# Tuning a nanobody against a bacterial VOC domain protein

The target was a bacterial VOC domain-containing protein, and the sequence used may represent just one domain of it. The nanobody's site covered one face of a helix and the neighboring loops and strands.

Target sequence: MPHPFHFAFHVLDLDESREFYSGALGATEGRSTETWVDFDFFGHQLSLHLGTPFTNEPTGKVGDHMVPMPHFGIVLPLEDWTALAGRLEERQTDFIIAPSVRFKGEPGEQWTMFFRDPSGNPIEVKGYADMDGVFAT

Starting nanobody: EVQLVESGGGVVQPGGSLRLSCAASGFTISRYAMSWVRQAPGKGPEWVSSILMLLDEALYADSVKGRFTISRDNSKNTLYLQMNSLRPEDTALYYCAKEAGHSGPFDYSSQGTLVTVSS

Here is the predicted structure of the unmutated complex.
Amino acid sequence: MPHPFHFAFHVLDLDESREFYSGALGATEGRSTETWVDFDFFGHQLSLHLGTPFTNEPTGKVGDHMVPMPHFGIVLPLEDWTALAGRLEERQTDFIIAPSVRFKGEPGEQWTMFFRDPSGNPIEVKGYADMDGVFAT
Amino acid sequence: EVQLVESGGGVVQPGGSLRLSCAASGFTISRYAMSWVRQAPGKGPEWVSSILMLLDEALYADSVKGRFTISRDNSKNTLYLQMNSLRPEDTALYYCAKEAGHSGPFDYSSQGTLVTVSS
């Protein structure tokens, strides 16, 4: 990954967010102050600032689901997606979309799950068995 | 105390079959993602297969898809791996795992079971 993506957003509580982003999502904590904390999120930079989370509405159609817009997330190799899905299941996460597969048997076959962080920020994590398929046409 | 005990390994010829078992105690396997991981001599751990709590389908590494089948018997609290059409590259120590953890190599609290595929 030659150019890390950077995304900054608000959270309601830094310590609660540390427990979630490190403990559940497996991100590595970087620099911080009293009002913000950075994470290495699978090689990309998330910057969490204390404040009111951005507004999102269930206006995105994904199959039969209406998902929050905007949302953010990551695409992982299937092994990493599977491990994360298992941790989130164990925590009894209230999924917007529980772990599932789309386009099964097709070149675009993907696994997905959709949930919220403790501040209500919407996150989608996708998994691919062959990462070359992420941008396949 | 959480314990996982693998069995069913052995020596087989290429094209043969084995069924591995993983008896669990100290927790209920149906409440967790369960995985098979293998480690060939001189290599790092390689994920083989998983079964999730909420997804109806098992997941497989490309190298074993179509040949291996993961399953569990909740009444015996036991995870299985049916291995068919075995190849020399399947030679490894096989472990089962209660979820992989979020940040590192699988935490194996067991000895594993050795599978050797050779003519």
């Amino acid at each position: 990954m030659p150019h890390p993506f950077h995304f900054a957003f608000h959270v309601l509580d830094l310590d609660e967010s540390r427990e979630f982003y490190s403990g559940a999502l497996g991100a590595t904590e970087g620099r911080s102050t009293e009002t913000w904390v950075d994470f290495d999120f699978f090689g990309h930079q998330l910057s969490l600032h204390l404040g009111t989370p951005f507004t999102n509405e269930p206006t995105g159609k994904v199959g039969d689901h209406m998902v929050p817009m905007p949302h953010f997330g990551i695409v992982l190799p299937l092994e990493d997606w599977t491990a994360l899905a298992g941790r989130l299941e164990e925590r009894q996460t209230d999924f917007i979309i529980a772990p599932s597969v789309r386009f099964k048997g097709e070149p675009g076959e993907q696994w997905t799950m959709f949930f919220r962080d403790p501040s209500g920020n919407p996150i989608e994590v996708k998994g691919y068995a062959d990462m070359d398929g992420v941008f396949a046409t | 105390e959480v314990q996982l005990v693998e069995s069913g390994g052995g020596v087989v010829q290429p094209g043969g079959s084995l069924r591995l078992s993983c008896a669990a105690s100290g927790f209920t396997i149906s409440r967790y993602a369960m995985s098979w991981v293998r480690q060939a001599p001189g290599k790092g751990p390689e994920w083989v297969s998983s079964i999730l709590m909420l997804l109806d389908e098992a997941l497989y590494a490309d190298s074993v898809k179509g040949r291996f089948t993961i399953s569990r018997d909740n009444s015996k609290n036991t995870l299985y791996l049916q291995m068919n059409s075995l190849r020399p590259e399947d030679t490894a120590l096989y472990y089962c795992a209660k979820e992989a953890g979020h940040s590192g190599p699988f935490d194996y609290s067991s000895q594993g079971t050795l599978v050797t595929v050779s003519s």

Numbering is sequential along each chain and follows no antibody scheme. All structures were modeled, so every effect on binding should be read as a prediction and not a measurement.

In the starting model, binder W47, L52, L54, L55 and L59 covered a largely nonpolar surface that included target L78, W81, F95 and P99. The backbone of binder M53 and L54 hydrogen-bonded to target E89. Salt bridges joined binder E57 to target K104 and binder K65 to target E109. This design was the current lead at the outset.

## 1. L52Q + E99Y

With L52Q + E99Y, computed binding went down sharply. Binder L52 had packed against target W81, while binder E99 sat near the like charge of target E90. The mutant could not be placed reliably. Any relief from repulsion may have been outweighed by putting a polar amide against the tryptophan.

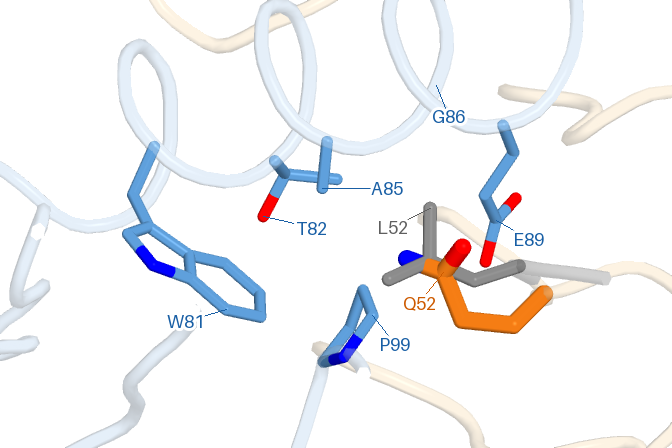
L52Q on the earlier pose, with the old side chain gray, the new one orange and target residues, including W81, A85 and E89, blue. Dashes in these pictures mark polar contacts in a single prediction; the text counts only contacts that most of the models share.

## 2. L52D + G101L

The L52D + G101L mutant came out far behind in the prediction. Binder G101 had only grazed target A83, so the likelier culprit was the aspartate, which would be costly to bury beside target W81. No dependable pose emerged to confirm this.

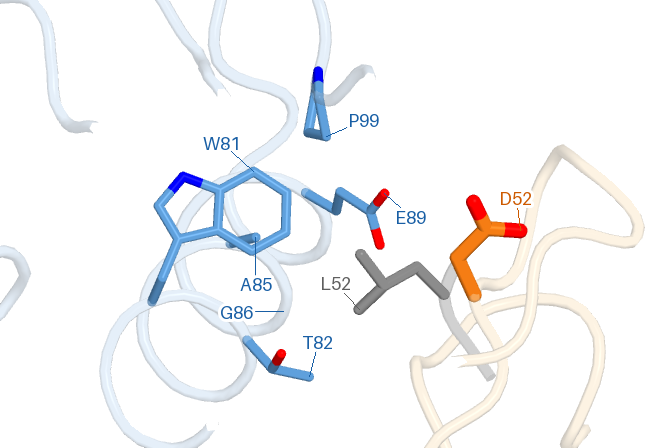
L52D on the earlier pose, near target W81, A85 and E89.

## 3. H102G + F106G

H102G + F106G left computed binding about the same. Neither original side chain had a lasting target contact, and of the two glycines only binder G102 brushed target R87. Both rings seemed dispensable for the interface, and the starting design was kept.

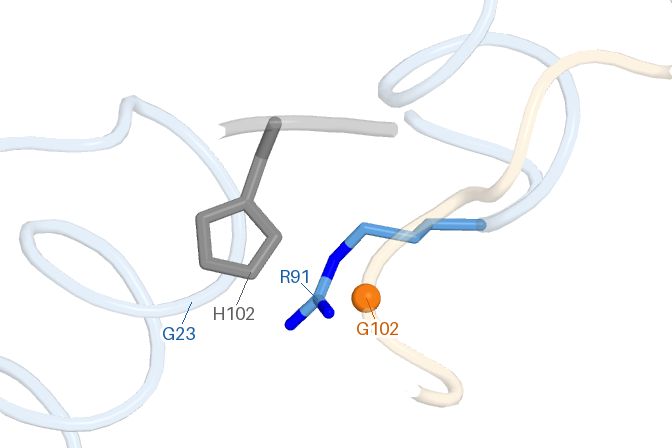
H102G with target G23 and R91, the old binder overlaid on the new pose.

## 4. L54K + E99L

L54K + E99L was inferior by the score. Binder L54 had rested against target E89, F95 and P99, and the mutant's placement was uncertain. Lysine might seem a partner for that glutamate, but its charge probably suited the two nonpolar rings poorly. Removing the acid at binder position 99 did not rescue the pair.

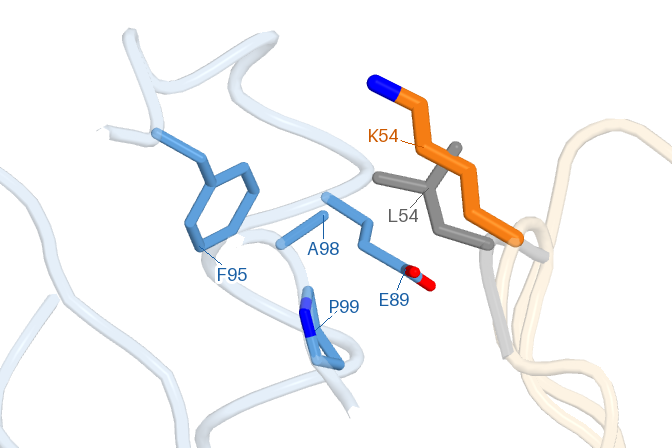
L54K among target E89, F95, A98 and P99.

## 5. A58G + G101I

Computed binding went up with A58G + G101I, and this mutant became the current lead. Binder position 58 had no steady contact before or after. Binder I101, however, packed on target A83, which glycine had scarcely reached. That added nonpolar contact was the plausible source of the gain, although the edits were not tested separately.

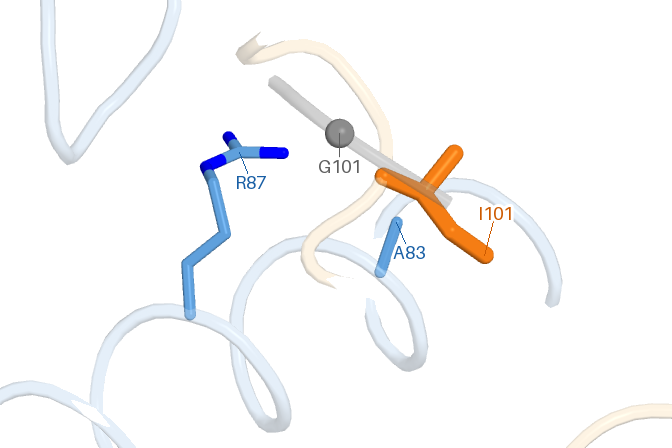
G101I beside target A83 and R87.

## 6. L52T + M53Y

L52T + M53Y made a far poorer predicted binder. In the current lead, binder L52 fitted against target W81, A85 and E89, and binder M53 lay along that same glutamate. The mutant had no convincing pose. Threonine may have been too short and polar to replace leucine, while tyrosine added a rigid ring next door.

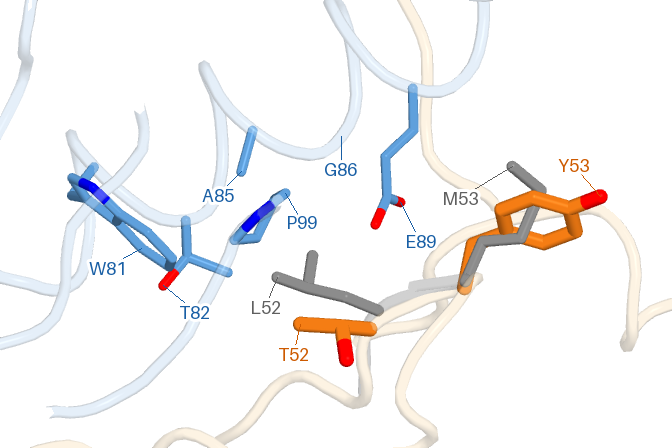
L52T + M53Y on the earlier pose, near target W81, A85 and E89.

## 7. H102G + G104P

The prediction for H102G + G104P was roughly level with the current lead, which stayed in place. Neither binder position engaged the target steadily in either model, which may explain why even a backbone-restricting proline was tolerated.

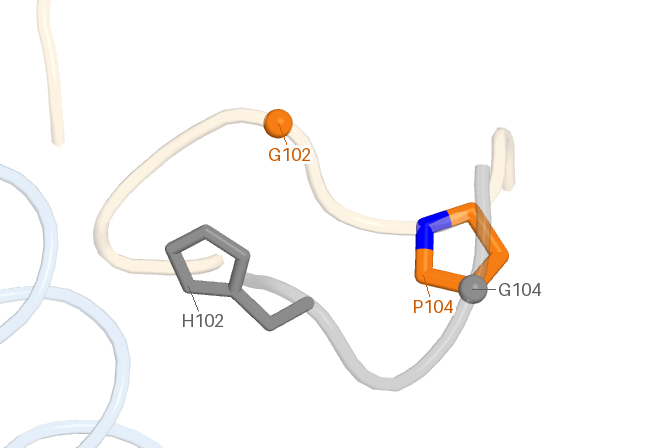
H102G + G104P with the old binder overlaid on the new pose and no target residue close enough to draw.

## 8. S50F + L55Y

S50F + L55Y was far inferior by the score. Binder S50 had lightly touched target T82, and binder L55 had packed on target S100. With aromatic rings at both positions, no reliable complex was obtained, perhaps because one or both lacked room.

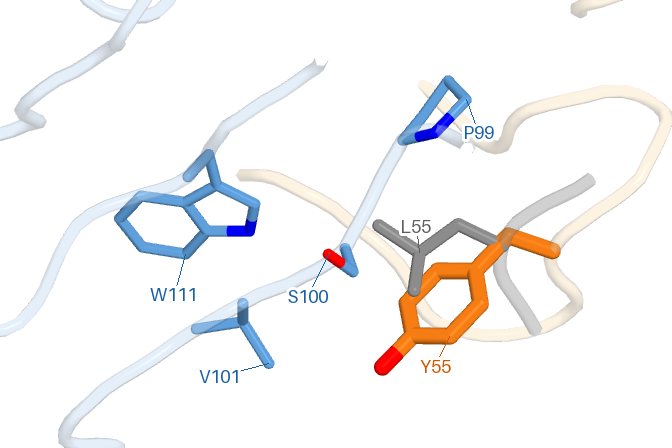
L55Y on the earlier pose, beside target P99, S100, V101 and W111.

## 9. M53R + I101M

M53R + I101M came out ahead in the prediction, and both edits were carried forward. Binder R53 gave up methionine's packing on target E89, but kept the backbone hydrogen bond and added another to that glutamate's own backbone. Binder M101 only skimmed target A83, where isoleucine had packed. The new hydrogen bond therefore looked the likelier benefit.

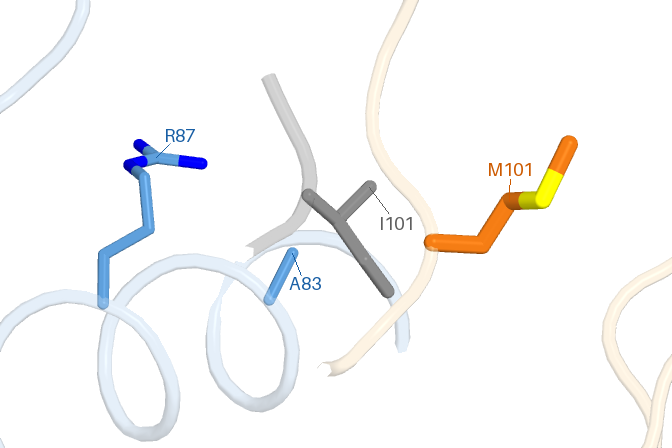
I101M beside target A83 and R87.

## 10. L55T + A100Y

Computed binding fell steeply with L55T + A100Y. Binder L55 had covered target P99 and S100, and binder A100 had sat against target T82 and A83. The mutant's position was unresolved. Threonine plausibly offered too little nonpolar surface, while tyrosine may have crowded the helix.

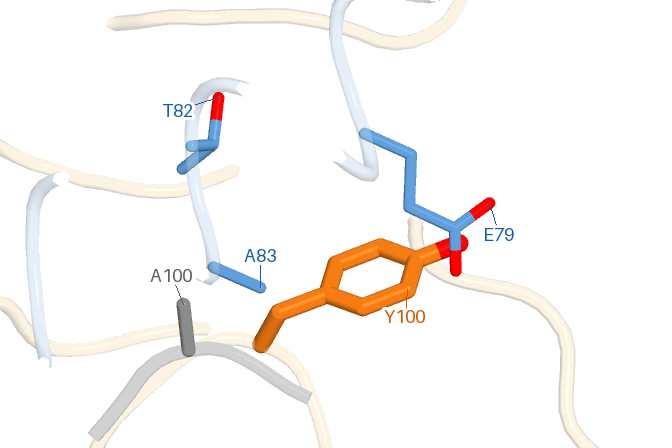
A100Y on the earlier pose, near target E79, T82 and A83.

## 11. A100G + M101G

A100G + M101G made little difference to the score and was not kept. The glycines lost binder A100's packing on target T82 and A83, along with binder M101's marginal touch on the latter. The contacts did not explain why this cost so little.

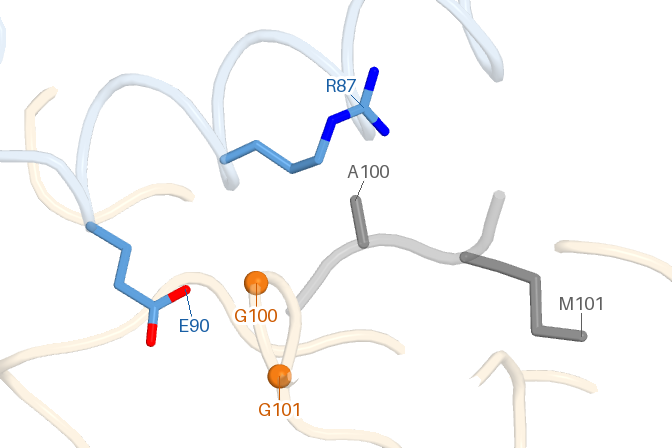
A100G + M101G with target R87 and E90, the old binder overlaid on the new pose.

## 12. R53K + E57W

R53K + E57W gave a much poorer predicted binder. Binder R53 had hydrogen-bonded to target E89, and binder E57 had both packed and formed a salt bridge with target K104. No trustworthy pose remained. Tryptophan could not reproduce that charge pair, a likely cost, though the lysine edit may also have contributed.

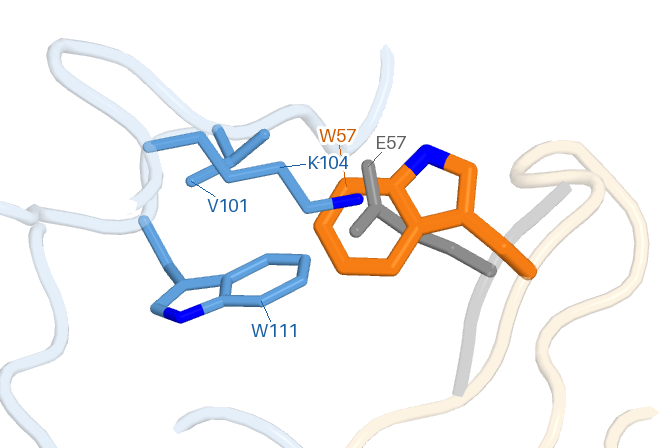
E57W near target V101, K104 and W111.

## 13. Y32L + A33H

Y32L + A33H finished far behind the current lead in the prediction. Binder L32 lost tyrosine's packing on target E90. Binder H33 packed on target T82 and G86, whereas alanine had only grazed target G86 and E89, but binder A100 lost its contact with target T82. Histidine may have wedged itself against the helix at its neighbors' expense.

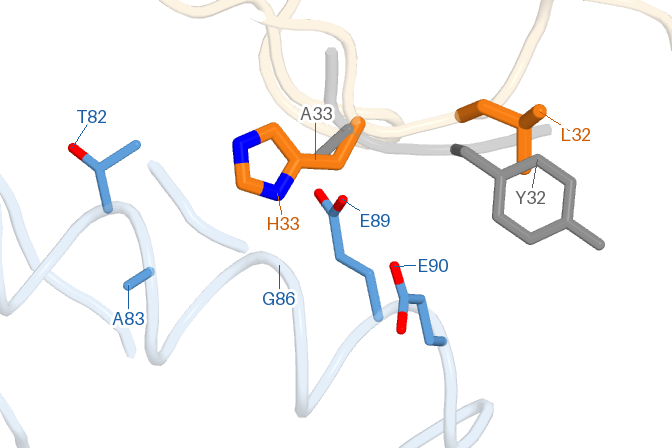
Y32L + A33H alongside target T82, G86, E89 and E90.

## 14. L59Y + H102Q

For L59Y + H102Q, computed binding dropped a long way. Binder L59 had nestled among target L78, W81 and W111, while binder H102 merely brushed target A83 and R87. The model could not settle on a pose. Since the histidine had been expendable earlier, the larger, more polar tyrosine probably fitted this hydrophobic cluster badly.

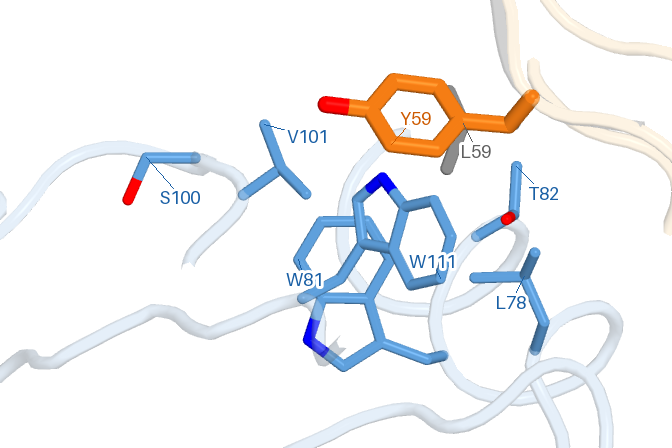
L59Y on the earlier pose, among target L78, W81 and W111.

## 15. A33Y + L52V

By the score, A33Y + L52V was greatly inferior. Binder L52 had reached target W81, A85, E89 and P99, and binder A33 lay just within reach of target G86 and E89. The mutant's docking was doubtful. Valine, though nonpolar, may have left a gap, and tyrosine may have been too large so near the helix.

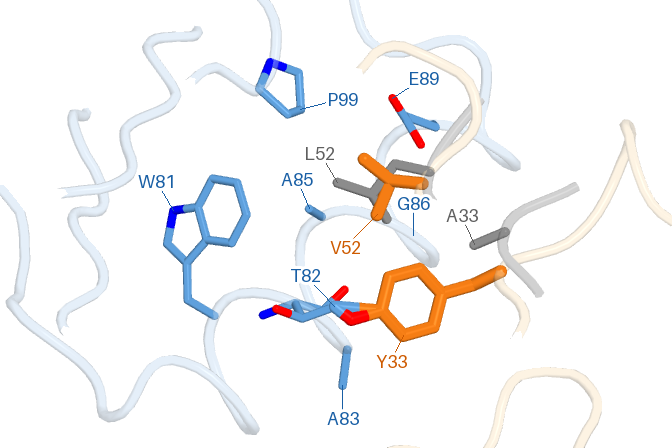
A33Y + L52V near target W81, A85, G86 and E89.

## 16. L54W + H102Y

L54W + H102Y was a far weaker predicted binder. Binder L54 had combined its backbone bond to target E89 with packing on target E89, F95, A98 and P99, whereas binder H102 was peripheral. No credible pose was found, and the simplest reading was that tryptophan overfilled the leucine's space.

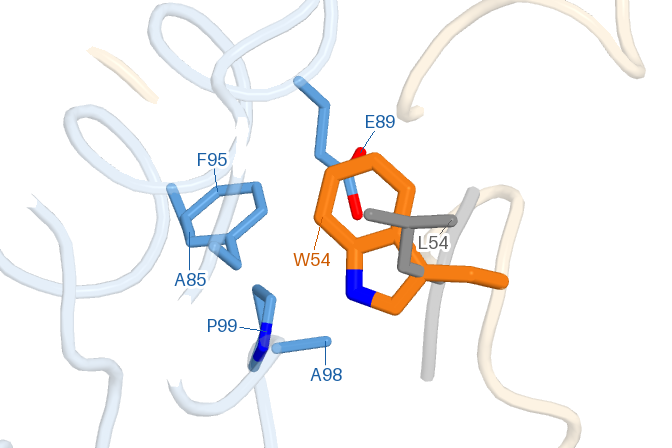
L54W on the earlier pose, near target E89, F95, A98 and P99.

## 17. R53K + L54I

R53K + L54I sent computed binding down sharply. The hydrogen bonds to target E89 survived, and binder K53 also packed on it, but binder I54 no longer reached target A98 or P99. Elsewhere, binder L55 gained contact with target W111, while binder E57 stopped packing on target K104. Isoleucine branches closer to the backbone than leucine, which may have shifted the loop, although lysine's share could not be separated out.

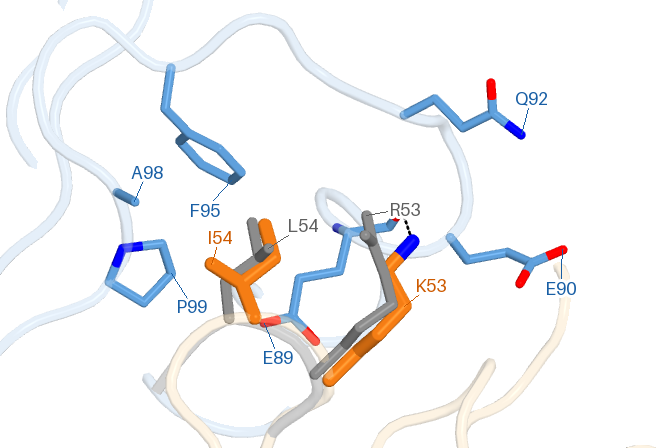
R53K + L54I beside target E89, F95, A98 and P99.

## 18. M101I + S103R

M101I + S103R was superior by the score and became the current lead. Binder I101 packed on target E79, T82 and A83, where methionine had made only a glancing contact. Binder R103 formed salt bridges with target E79 and D80, replacing a serine with no steady partner. Together these gains apparently outweighed the loss of packing by binder Y32, W47 and A100 on target E90, T82 and A83, respectively.

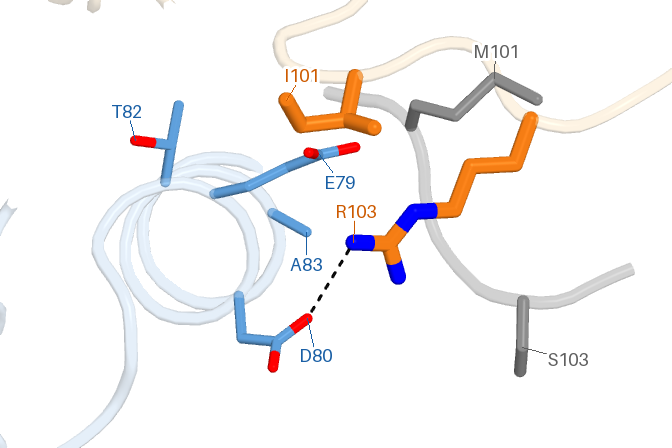
M101I + S103R against target E79, D80, T82 and A83.

## What the predictions favored

The best design overall was mutant 18, which carried M53R + A58G + G101I + S103R relative to the start and came out far ahead of it in the prediction. Its modeled interface was of moderate confidence.

Final nanobody: EVQLVESGGGVVQPGGSLRLSCAASGFTISRYAMSWVRQAPGKGPEWVSSILRLLDEGLYADSVKGRFTISRDNSKNTLYLQMNSLRPEDTALYYCAKEAIHRGPFDYSSQGTLVTVSS

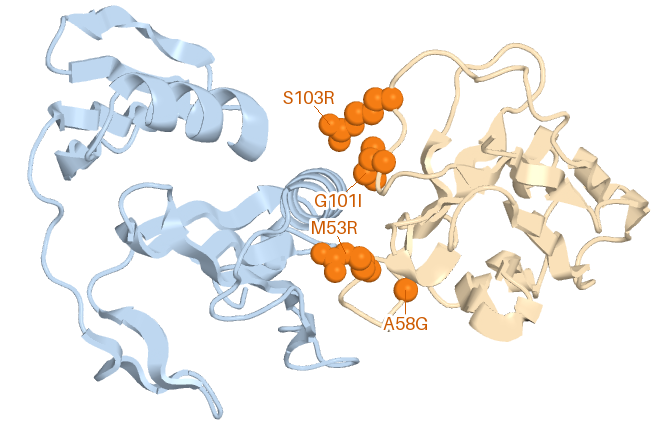
The final complex, with the target pale blue, the binder pale orange and side chains that differ from the start as orange spheres.

The predictions favored a core of leucines: binder L52 on target W81 and A85, binder L54 on target F95 and P99, binder L55 on target P99 and S100, and binder L59 among target L78, W81 and W111. Every mutant that altered one fell behind, whether the replacement was polar, charged, aromatic or just differently branched. Each also carried another edit, so the pattern was firmer than any single attribution.

Around that core, the favored design kept backbone hydrogen bonds from binder positions 53 and 54 to target E89, with arginine at 53 adding a further bond. It also matched charges, pairing binder E57 with target K104, binder K65 with target E109, and binder R103 with target E79 and D80. Along the helix, binder W47 rested on target E79, and isoleucine at binder position 101 supplied nonpolar packing around target A83.

The predictions argued against giving up the acid at binder position 57, and against bulky rings at binder positions 33, 50 and 100, where small residues faced the helix. Binder positions 102, 104 and 106 appeared to contribute little.